The surface we are looking at lies on an EAL domain-containing protein from Vibrio. It consists of an exposed β-strand, the acidic loop that follows it, and the helices alongside, and a 68-residue minibinder covered all three.

Here is the target sequence: MMSITQLLGCISKQLDGQYIAHYKQLTLRSVFQPIYQKDLSIIGLEALVRISNQDGQMIRPDQFFQSNTIPVKDQINVERLSRLIHISNFGQSKFSNKKLFLNVLPKASEMLAKDMSYSNLLKQAIIEADLRREQIVMELVELDASDENCLYKATKERMRPMNPRGGVVNV

And here is the starting binder: VTYNHTEILDGVRIHAYTNPSSDDGFGLPRVGVIRLGDASKEAFRRAMRRGLAIFEQMRRELAAARAQ

Folding the sequences together gives this model.
């Protein structure tokens, strides 16, 4: 696992104000999707990572996180970096008073509970983003090949992606 | 199999539900865990463990339903 110093060293703020992470040959960015209640009010945003390689090709999150050929260490480090940039990016959005849904891989959930240094780093990121901890929903999810189709269907019925290529979602 | 279950464990809310986005119509498991008020780190860790147990049970039940 990467140290706190190593994790922070992977994160940078771009000129447009967006936080990104660089991990090996990968670039990590945030996108957000609104979560609507039945009355169409927004309860929060779900943070989704966008992973690209050095050739600029997008890597699907389900393929990355469920790969049998990618070391589990790399999957965990990418998940950790993603969560940090999502918090920072959400905190500067116009929905920063709503809930933020952060995905947790089932395989990494035990490590999240045990690693005190990362847990403290995560808490510090929440404070620095001017968020309260009750805004943060940790969501255990199963990624599948139909993520793109799923997002489109949910947009039609219950939630809409506003900026699928990256950045903070306007709703 | 459909889920919409909420429980509160020591000030931590656990919400287990199926995401209806899967192409096969069975849905995918989702379990959200959120600290309320002054819930402790230990309460959060217990709730995450409970949430994972529920998530894995949901995964098994959905797999069985797909197999019929």
């Amino acid at each position: 696992m990467m140290s706190i110093t190593q994790l922070l060293g992977c994160i940078s703020k771009q000129l447009d104000g967006q936080y990104i992470a660089h991990y090996k040959q990968l670039t990590l960015r945030s996108v957000f999707q609104p979560i609507y209640q039945k009355d169409l009010s927004i309860i929060g945003l779900e943070a989704l990572v966008r992973i690209s390689n050095q050739d600029g090709q997008m890597i699907r999150p389900d393929q990355f996180f469920q790969s049998n050929t990618i070391p589990v260490k790399d999957q965990i480090n990418v998940e950790r970096l993603s969560r940090l940039i999502h918090i920072s990016n959400f905190g500067q959005s116009k929905f920063s008073n709503k809930k933020l849904f952060l995905n947790v891989l089932p395989k990494a959930s035990e490590m999240l509970a045990k690693d005190m240094s990362y847990s403290n780093l995560l808490k510090q990121a929440i404070i620095e983003a001017d968020l309260r901890r009750e805004q943060i929903v940790m969501e255990l999810v199963e990624l599948d090949a139909s993520d793109e189709n799923c997002l489109y269907k949910a947009t039609k019925e219950r939630m809409r992606p506003m900026n699928p290529r990256g950045g903070v979602v306007n709703v | 199999v459909t889920y919409n279950h909420t429980e509160i464990l020591d000030g931590v809310r656990i919400h287990a539900y199926t995401n209806p986005s899967s192409d096969d119509g069975f849905g995918l498991p989702r379990v959200g865990v959120i600290r309320l008020g002054d819930a402790s780190k230990e309460a959060f860790r217990r709730a995450m463990r409970r949430g994972l147990a529920i998530f894995e049970q949901m995964r098994r039940e959905l797999a069985a339903a797909r197999a019929q």

Every structure and every change in binding came from a computer prediction, with nothing measured at the bench.

At the start, the binder's third strand paired with the target's strand at M138 and L140, while its helix lay across target residues P106, M138 and L140. Each design was built on the strongest predicted binder up to that point, which I'll call the baseline, and was compared with it.

## Design 1: D23R

We begin with D23R, which left predicted affinity about where it was. The aspartate, in a binder loop, only grazed target S146, and the arginine did no more than brush D144 and S146. Binder Y17 gained a hydrogen bond to target R165, to no evident benefit. The starting design remained the baseline.

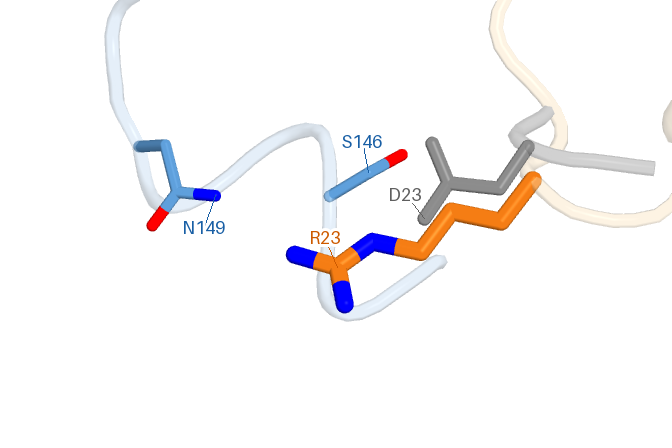
D23R near target S146 and N149, with the old side chain in gray, the new one in orange and target residues in blue. Dashes in these pictures mark polar contacts in a single prediction; the text counts only contacts that most of the models share.

## Design 2: F55Y

F55Y gave a far poorer predicted binder. From the binder's helix, the phenylalanine had rested against target P106, L140, V141 and E142. With tyrosine, the binder could not be placed reliably, so we have no new contacts to read. Perhaps this largely nonpolar site had no room or partner for a hydroxyl. F55 stayed.

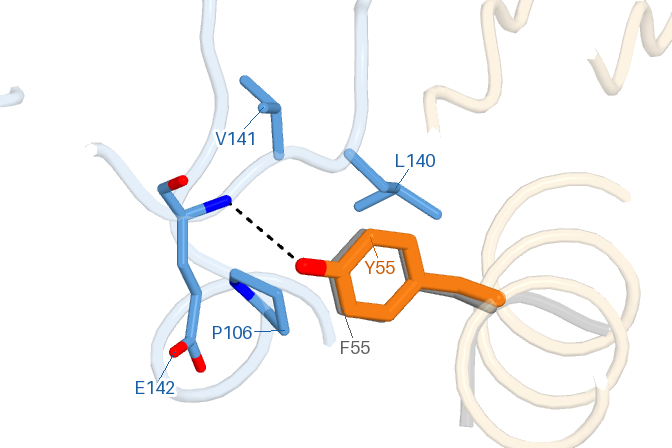
F55Y with target P106, L140, V141 and E142.

## Design 3: V33A

With V33A, predicted affinity fell sharply. This third-strand valine had formed a backbone hydrogen bond with target M138, and the variant had no dependable binding pose. Alanine offers the same backbone groups but favors strands less, so I suspect it gave the pairing less support. The edit was dropped.

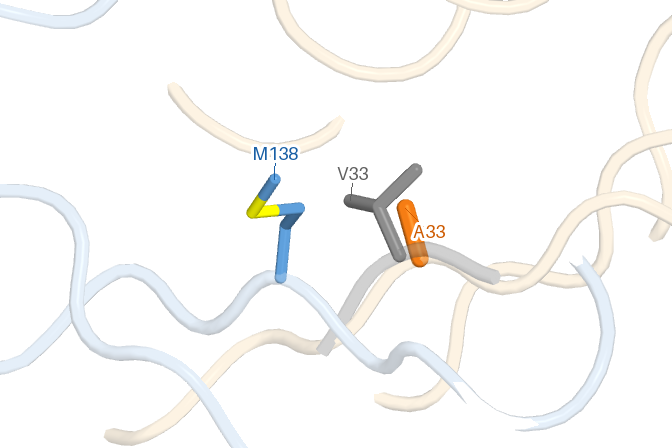
V33A beside target M138.

## Design 4: P29E/D38A

The pair P29E/D38A made a much poorer predicted binder. P29, in the binder's third strand, had lightly touched target L140, V141 and E142, while D38, in a loop, grazed target R133. Those slight contacts don't explain the loss, and the new complex was too uncertain to interpret. We can't assign blame to either edit alone, and neither was kept.

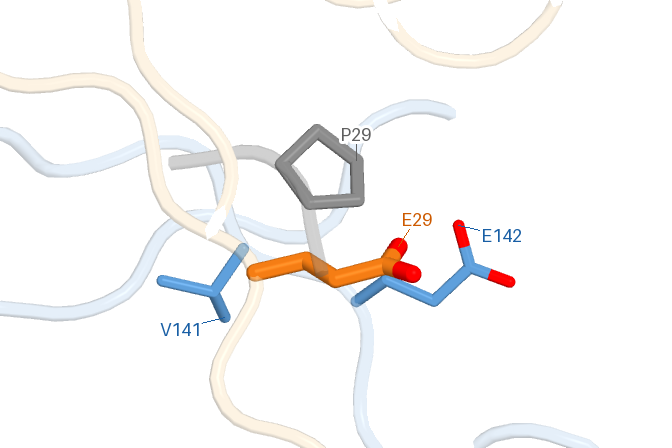
P29E laid onto the earlier design's pose, with target V141 and E142.

## Design 5: L52K

L52K made little difference to predicted affinity. The leucine, on the binder's helix, had packed against target P106, whereas the lysine skimmed P106, S109, E110 and L140. Close packing here was apparently dispensable, although F55 lay just one turn away. The baseline did not change.

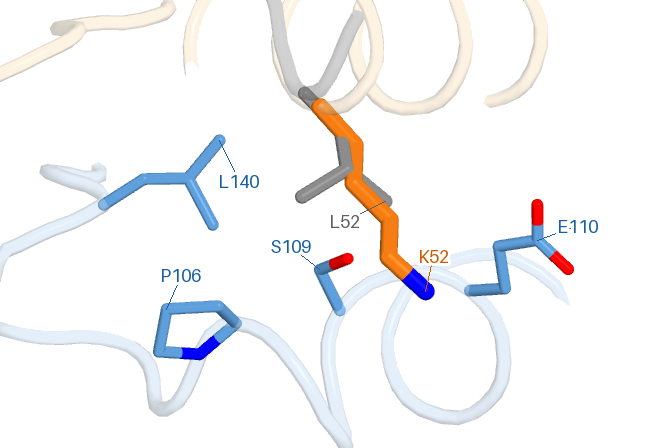
L52K among target P106, S109, E110 and L140.

## Design 6: I34R

Next came I34R, and predicted affinity rose. The third-strand isoleucine had lain against target E134 and V137. Arginine kept both contacts and added packing against target K99, despite their like charges. Its long side chain may have covered more surface, with the acidic E134 offsetting the repulsion. This design became the baseline.

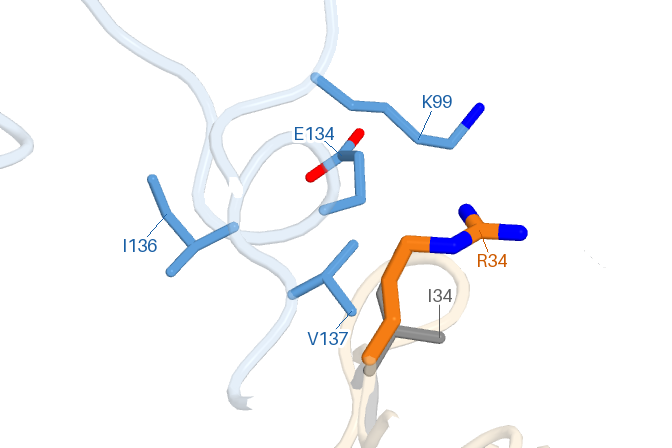
I34R with target K99, E134, I136 and V137.

## Design 7: V31M

V31M brought a steep fall in predicted affinity. Like valine, the methionine packed against target L140 and bonded to its backbone. Around it, binder P29 and M48 gained packing against target E142 and S109 respectively, and binder L52 traded P106 for L140. These contacts don't readily explain the loss, though a compact, β-branched residue may suit the paired strand better. Valine was retained.

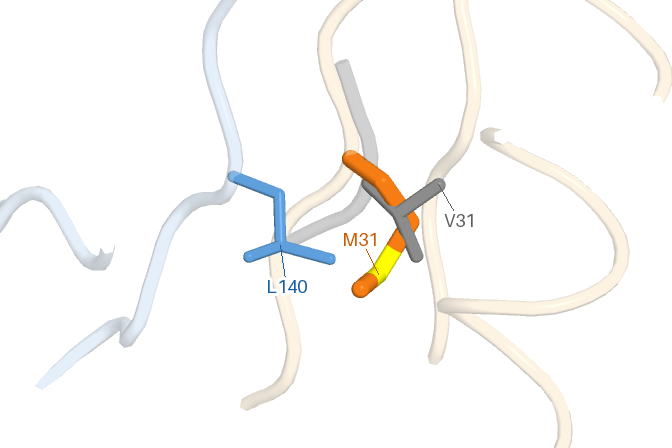
V31M beside target L140.

## Design 8: R45A

R45A produced a better predicted binder. This helix arginine had bonded to the backbone of target A113 in the starting design, but in the baseline it made only glancing contact with A113 and M116. Alanine packed directly against A113. A small, helix-favoring residue plausibly fitted better than a long, charged one with little to do. R45A joined I34R in the baseline.

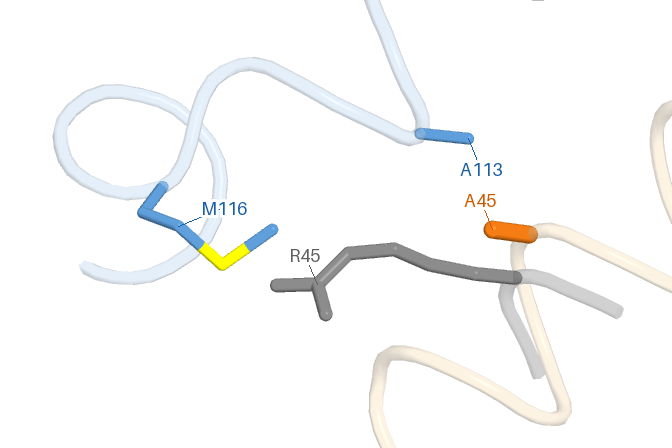
R45A with target A113 and M116.

## Design 9: H15R/V33I

With H15R/V33I, predicted affinity held about level. In the binder's second strand, H15 had packed against target N170 and bonded to its backbone; arginine instead sat near the like charge of target R158. Isoleucine at 33 preserved the backbone bond to target M138, consistent with a preference for β-branching there. Elsewhere, binder R30 lost packing against target E139, and binder D38 lost a salt bridge it had by then formed with target R133. The edits could have masked each other's effects, and neither was carried forward.

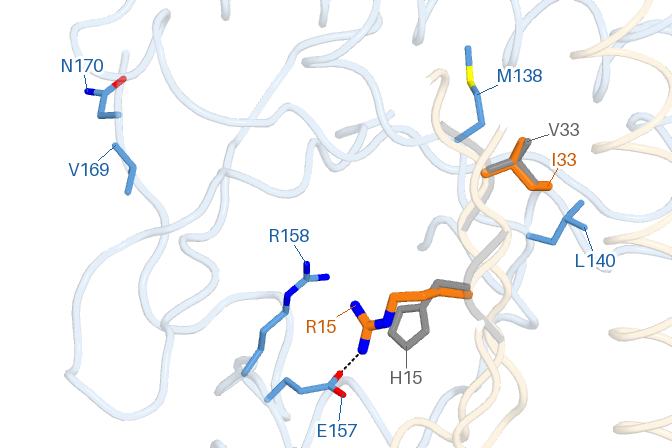
H15R/V33I with target M138, L140, E157, R158, V169 and N170.

## Design 10: F55I

F55I lowered predicted affinity greatly. The baseline's ring had contacted target P106, L140, V141 and E142, and no trustworthy pose emerged without it. Isoleucine is also hydrophobic, which suggests that shape and reach mattered too. The edit was set aside.

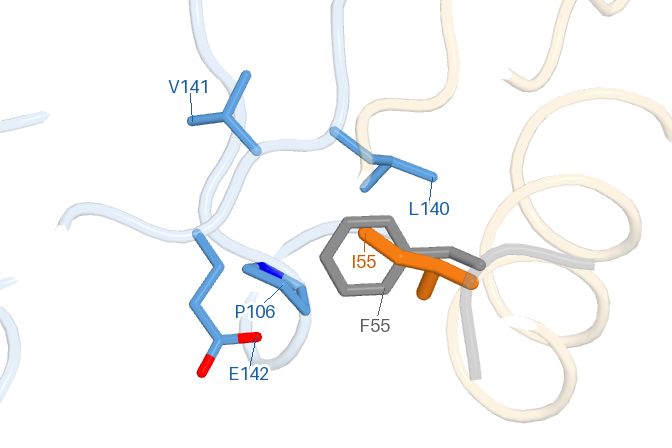
F55I laid onto the earlier design's pose, with target P106, L140, V141 and E142.

## Design 11: F55V

F55V was a far poorer predicted binder as well, again with no reliable placement on the target. Valine is shorter still and presumably could not span the patch from target P106 to E142. Taken with tyrosine and isoleucine, this pointed to a need for a flat, wholly nonpolar ring. The baseline kept its phenylalanine.

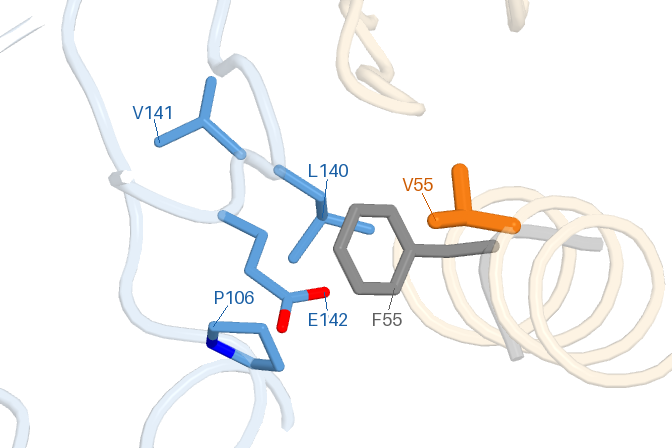
F55V superimposed on the earlier design's pose, with target P106, L140, V141 and E142.

## Design 12: N4S/K41L

For N4S/K41L, predicted affinity fell. Position 4, in the binder's first strand, merely exchanged a faint contact with target N170 for one with V168. On the helix, K41 had packed against target M116 and hydrogen-bonded to N120; leucine packed against M116 and S119 without that bond. The binder also shifted, its G37 gaining a backbone hydrogen bond to target R133 and its R30 losing packing against target E139. Losing a polar group at 41 may have hurt, but the edits were not separated. Both were discarded.

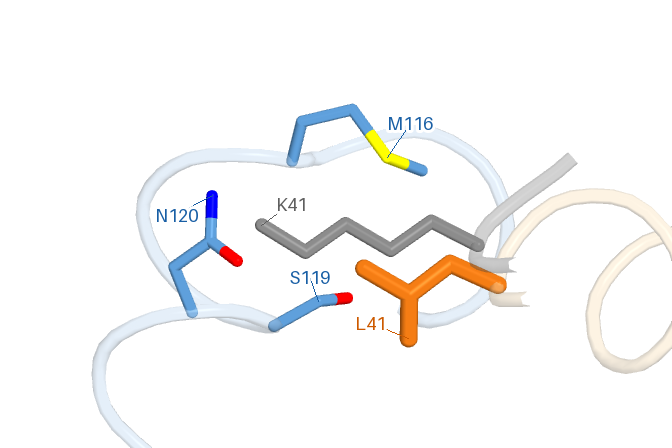
K41L with target M116, S119 and N120.

## Design 13: R13E

R13E was neither a better nor a poorer predicted binder. The second-strand arginine had leaned on target V171, while glutamate found no lasting partner. The salt bridge from binder D38 to target R133 also disappeared, so neither contact seemed essential. The baseline stood.

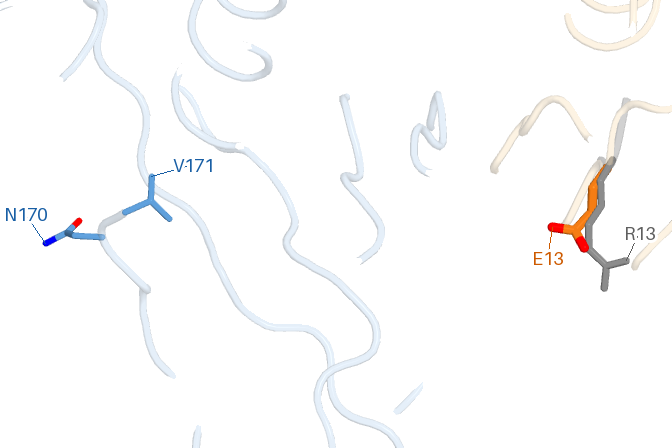
R13E near target N170 and V171.

## Design 14: D23R/K41D

D23R/K41D raised predicted affinity. In the binder's loop, a passing contact with target S146 gave way to a salt bridge between R23 and target D144. On the helix, position 41 gave up target M116 and N120 for salt bridges with K123 and R133, while binder D38 lost its own bridge to R133.

Both charge reversals thus met opposite charges on the target. D23R alone had changed little, which hints that K41D mattered, but that was on an earlier baseline and K41D was never tried alone. Both edits entered the baseline.

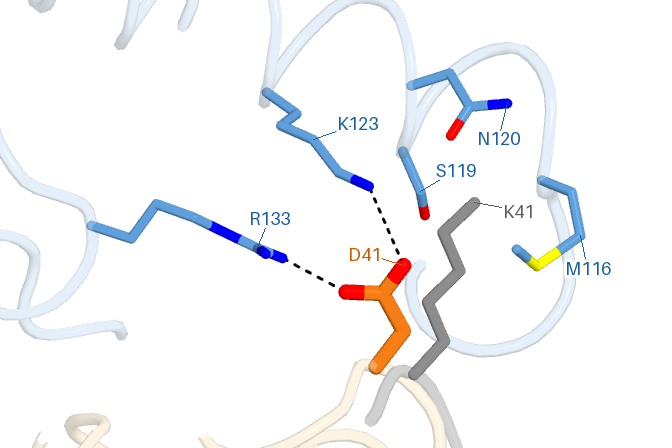
K41D with target M116, S119, N120, K123 and R133.

## Design 15: R13H

After R13H, predicted affinity was essentially unchanged. In this baseline the binder's R13 had no consistent contact with the target, and neither did the histidine. As with glutamate, the position appeared to matter little. The edit was not adopted.

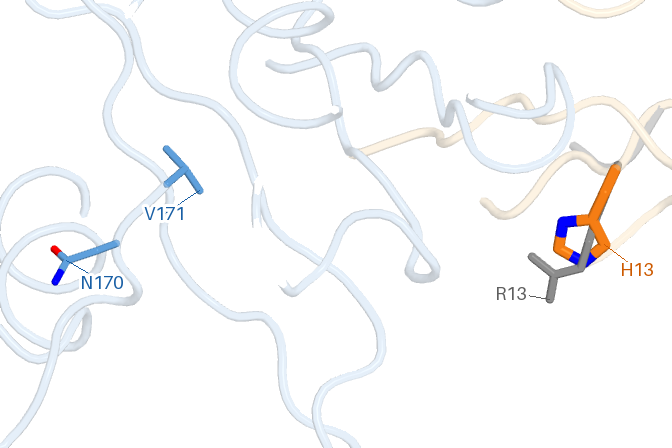
R13H near target N170 and V171.

## Design 16: R30K/D41N

R30K/D41N gave a comparable predicted binder. In the third strand, R30 had formed salt bridges with target E46 and E139. Lysine kept the E139 bridge and the packing against E139 and V141, losing both the E46 bridge and a close approach to the positive R165. Asparagine at 41 replaced two salt bridges with hydrogen bonds to target N120 and R133 and packing against M116 and S119. Binder R23 also lost its bridge to target D144. Gains and losses may have balanced, and the baseline was retained.

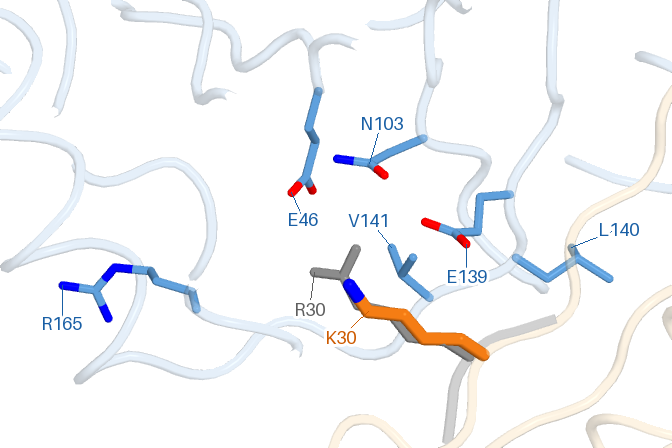
R30K with target E46, N103, E139, L140, V141 and R165.

## What the predictions favored

The best overall was design 14, which carried D23R/I34R/K41D/R45A and was a far better predicted binder than the start.

Here is its sequence: VTYNHTEILDGVRIHAYTNPSSRDGFGLPRVGVRRLGDASDEAFARAMRRGLAIFEQMRRELAAARAQ

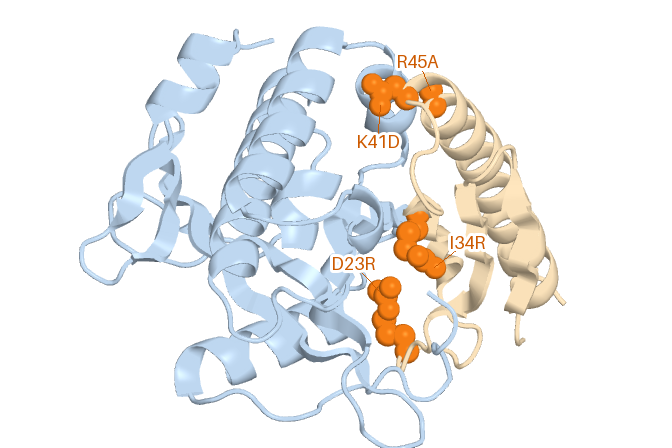
The final complex, with the target in pale blue, the binder in pale orange and the side chains that differ from the start as orange spheres.

So what did this target want from a binder? The predictions favored strand pairing with target M138 and L140, supported by β-branched binder residues: valine at 31, and valine or perhaps isoleucine at 33. They also favored phenylalanine at 55, against target P106, L140 and V141. Binder F44 and M48 extended that nonpolar face, and R59 bridged to target E142, although those three were never varied.

Around this core, the predictions favored arginine at binder position 34 and a small alanine at 45, facing target A113. They also favored arginine at 23, near target D144, together with aspartate at 41, near target K123 and R133. Position 30 kept a positive charge beside target E139 throughout, and lysine there was tolerated alongside asparagine at 41. Positions 13 and 52 accepted the replacements tried.

The edits to avoid, by these predictions, were methionine at 31, alanine at 33, and tyrosine, isoleucine or valine at 55, along with the pairs P29E/D38A and N4S/K41L. Predicted affinity was highest when the paired valines and the phenylalanine were preserved and the residues around them matched the target in size and charge.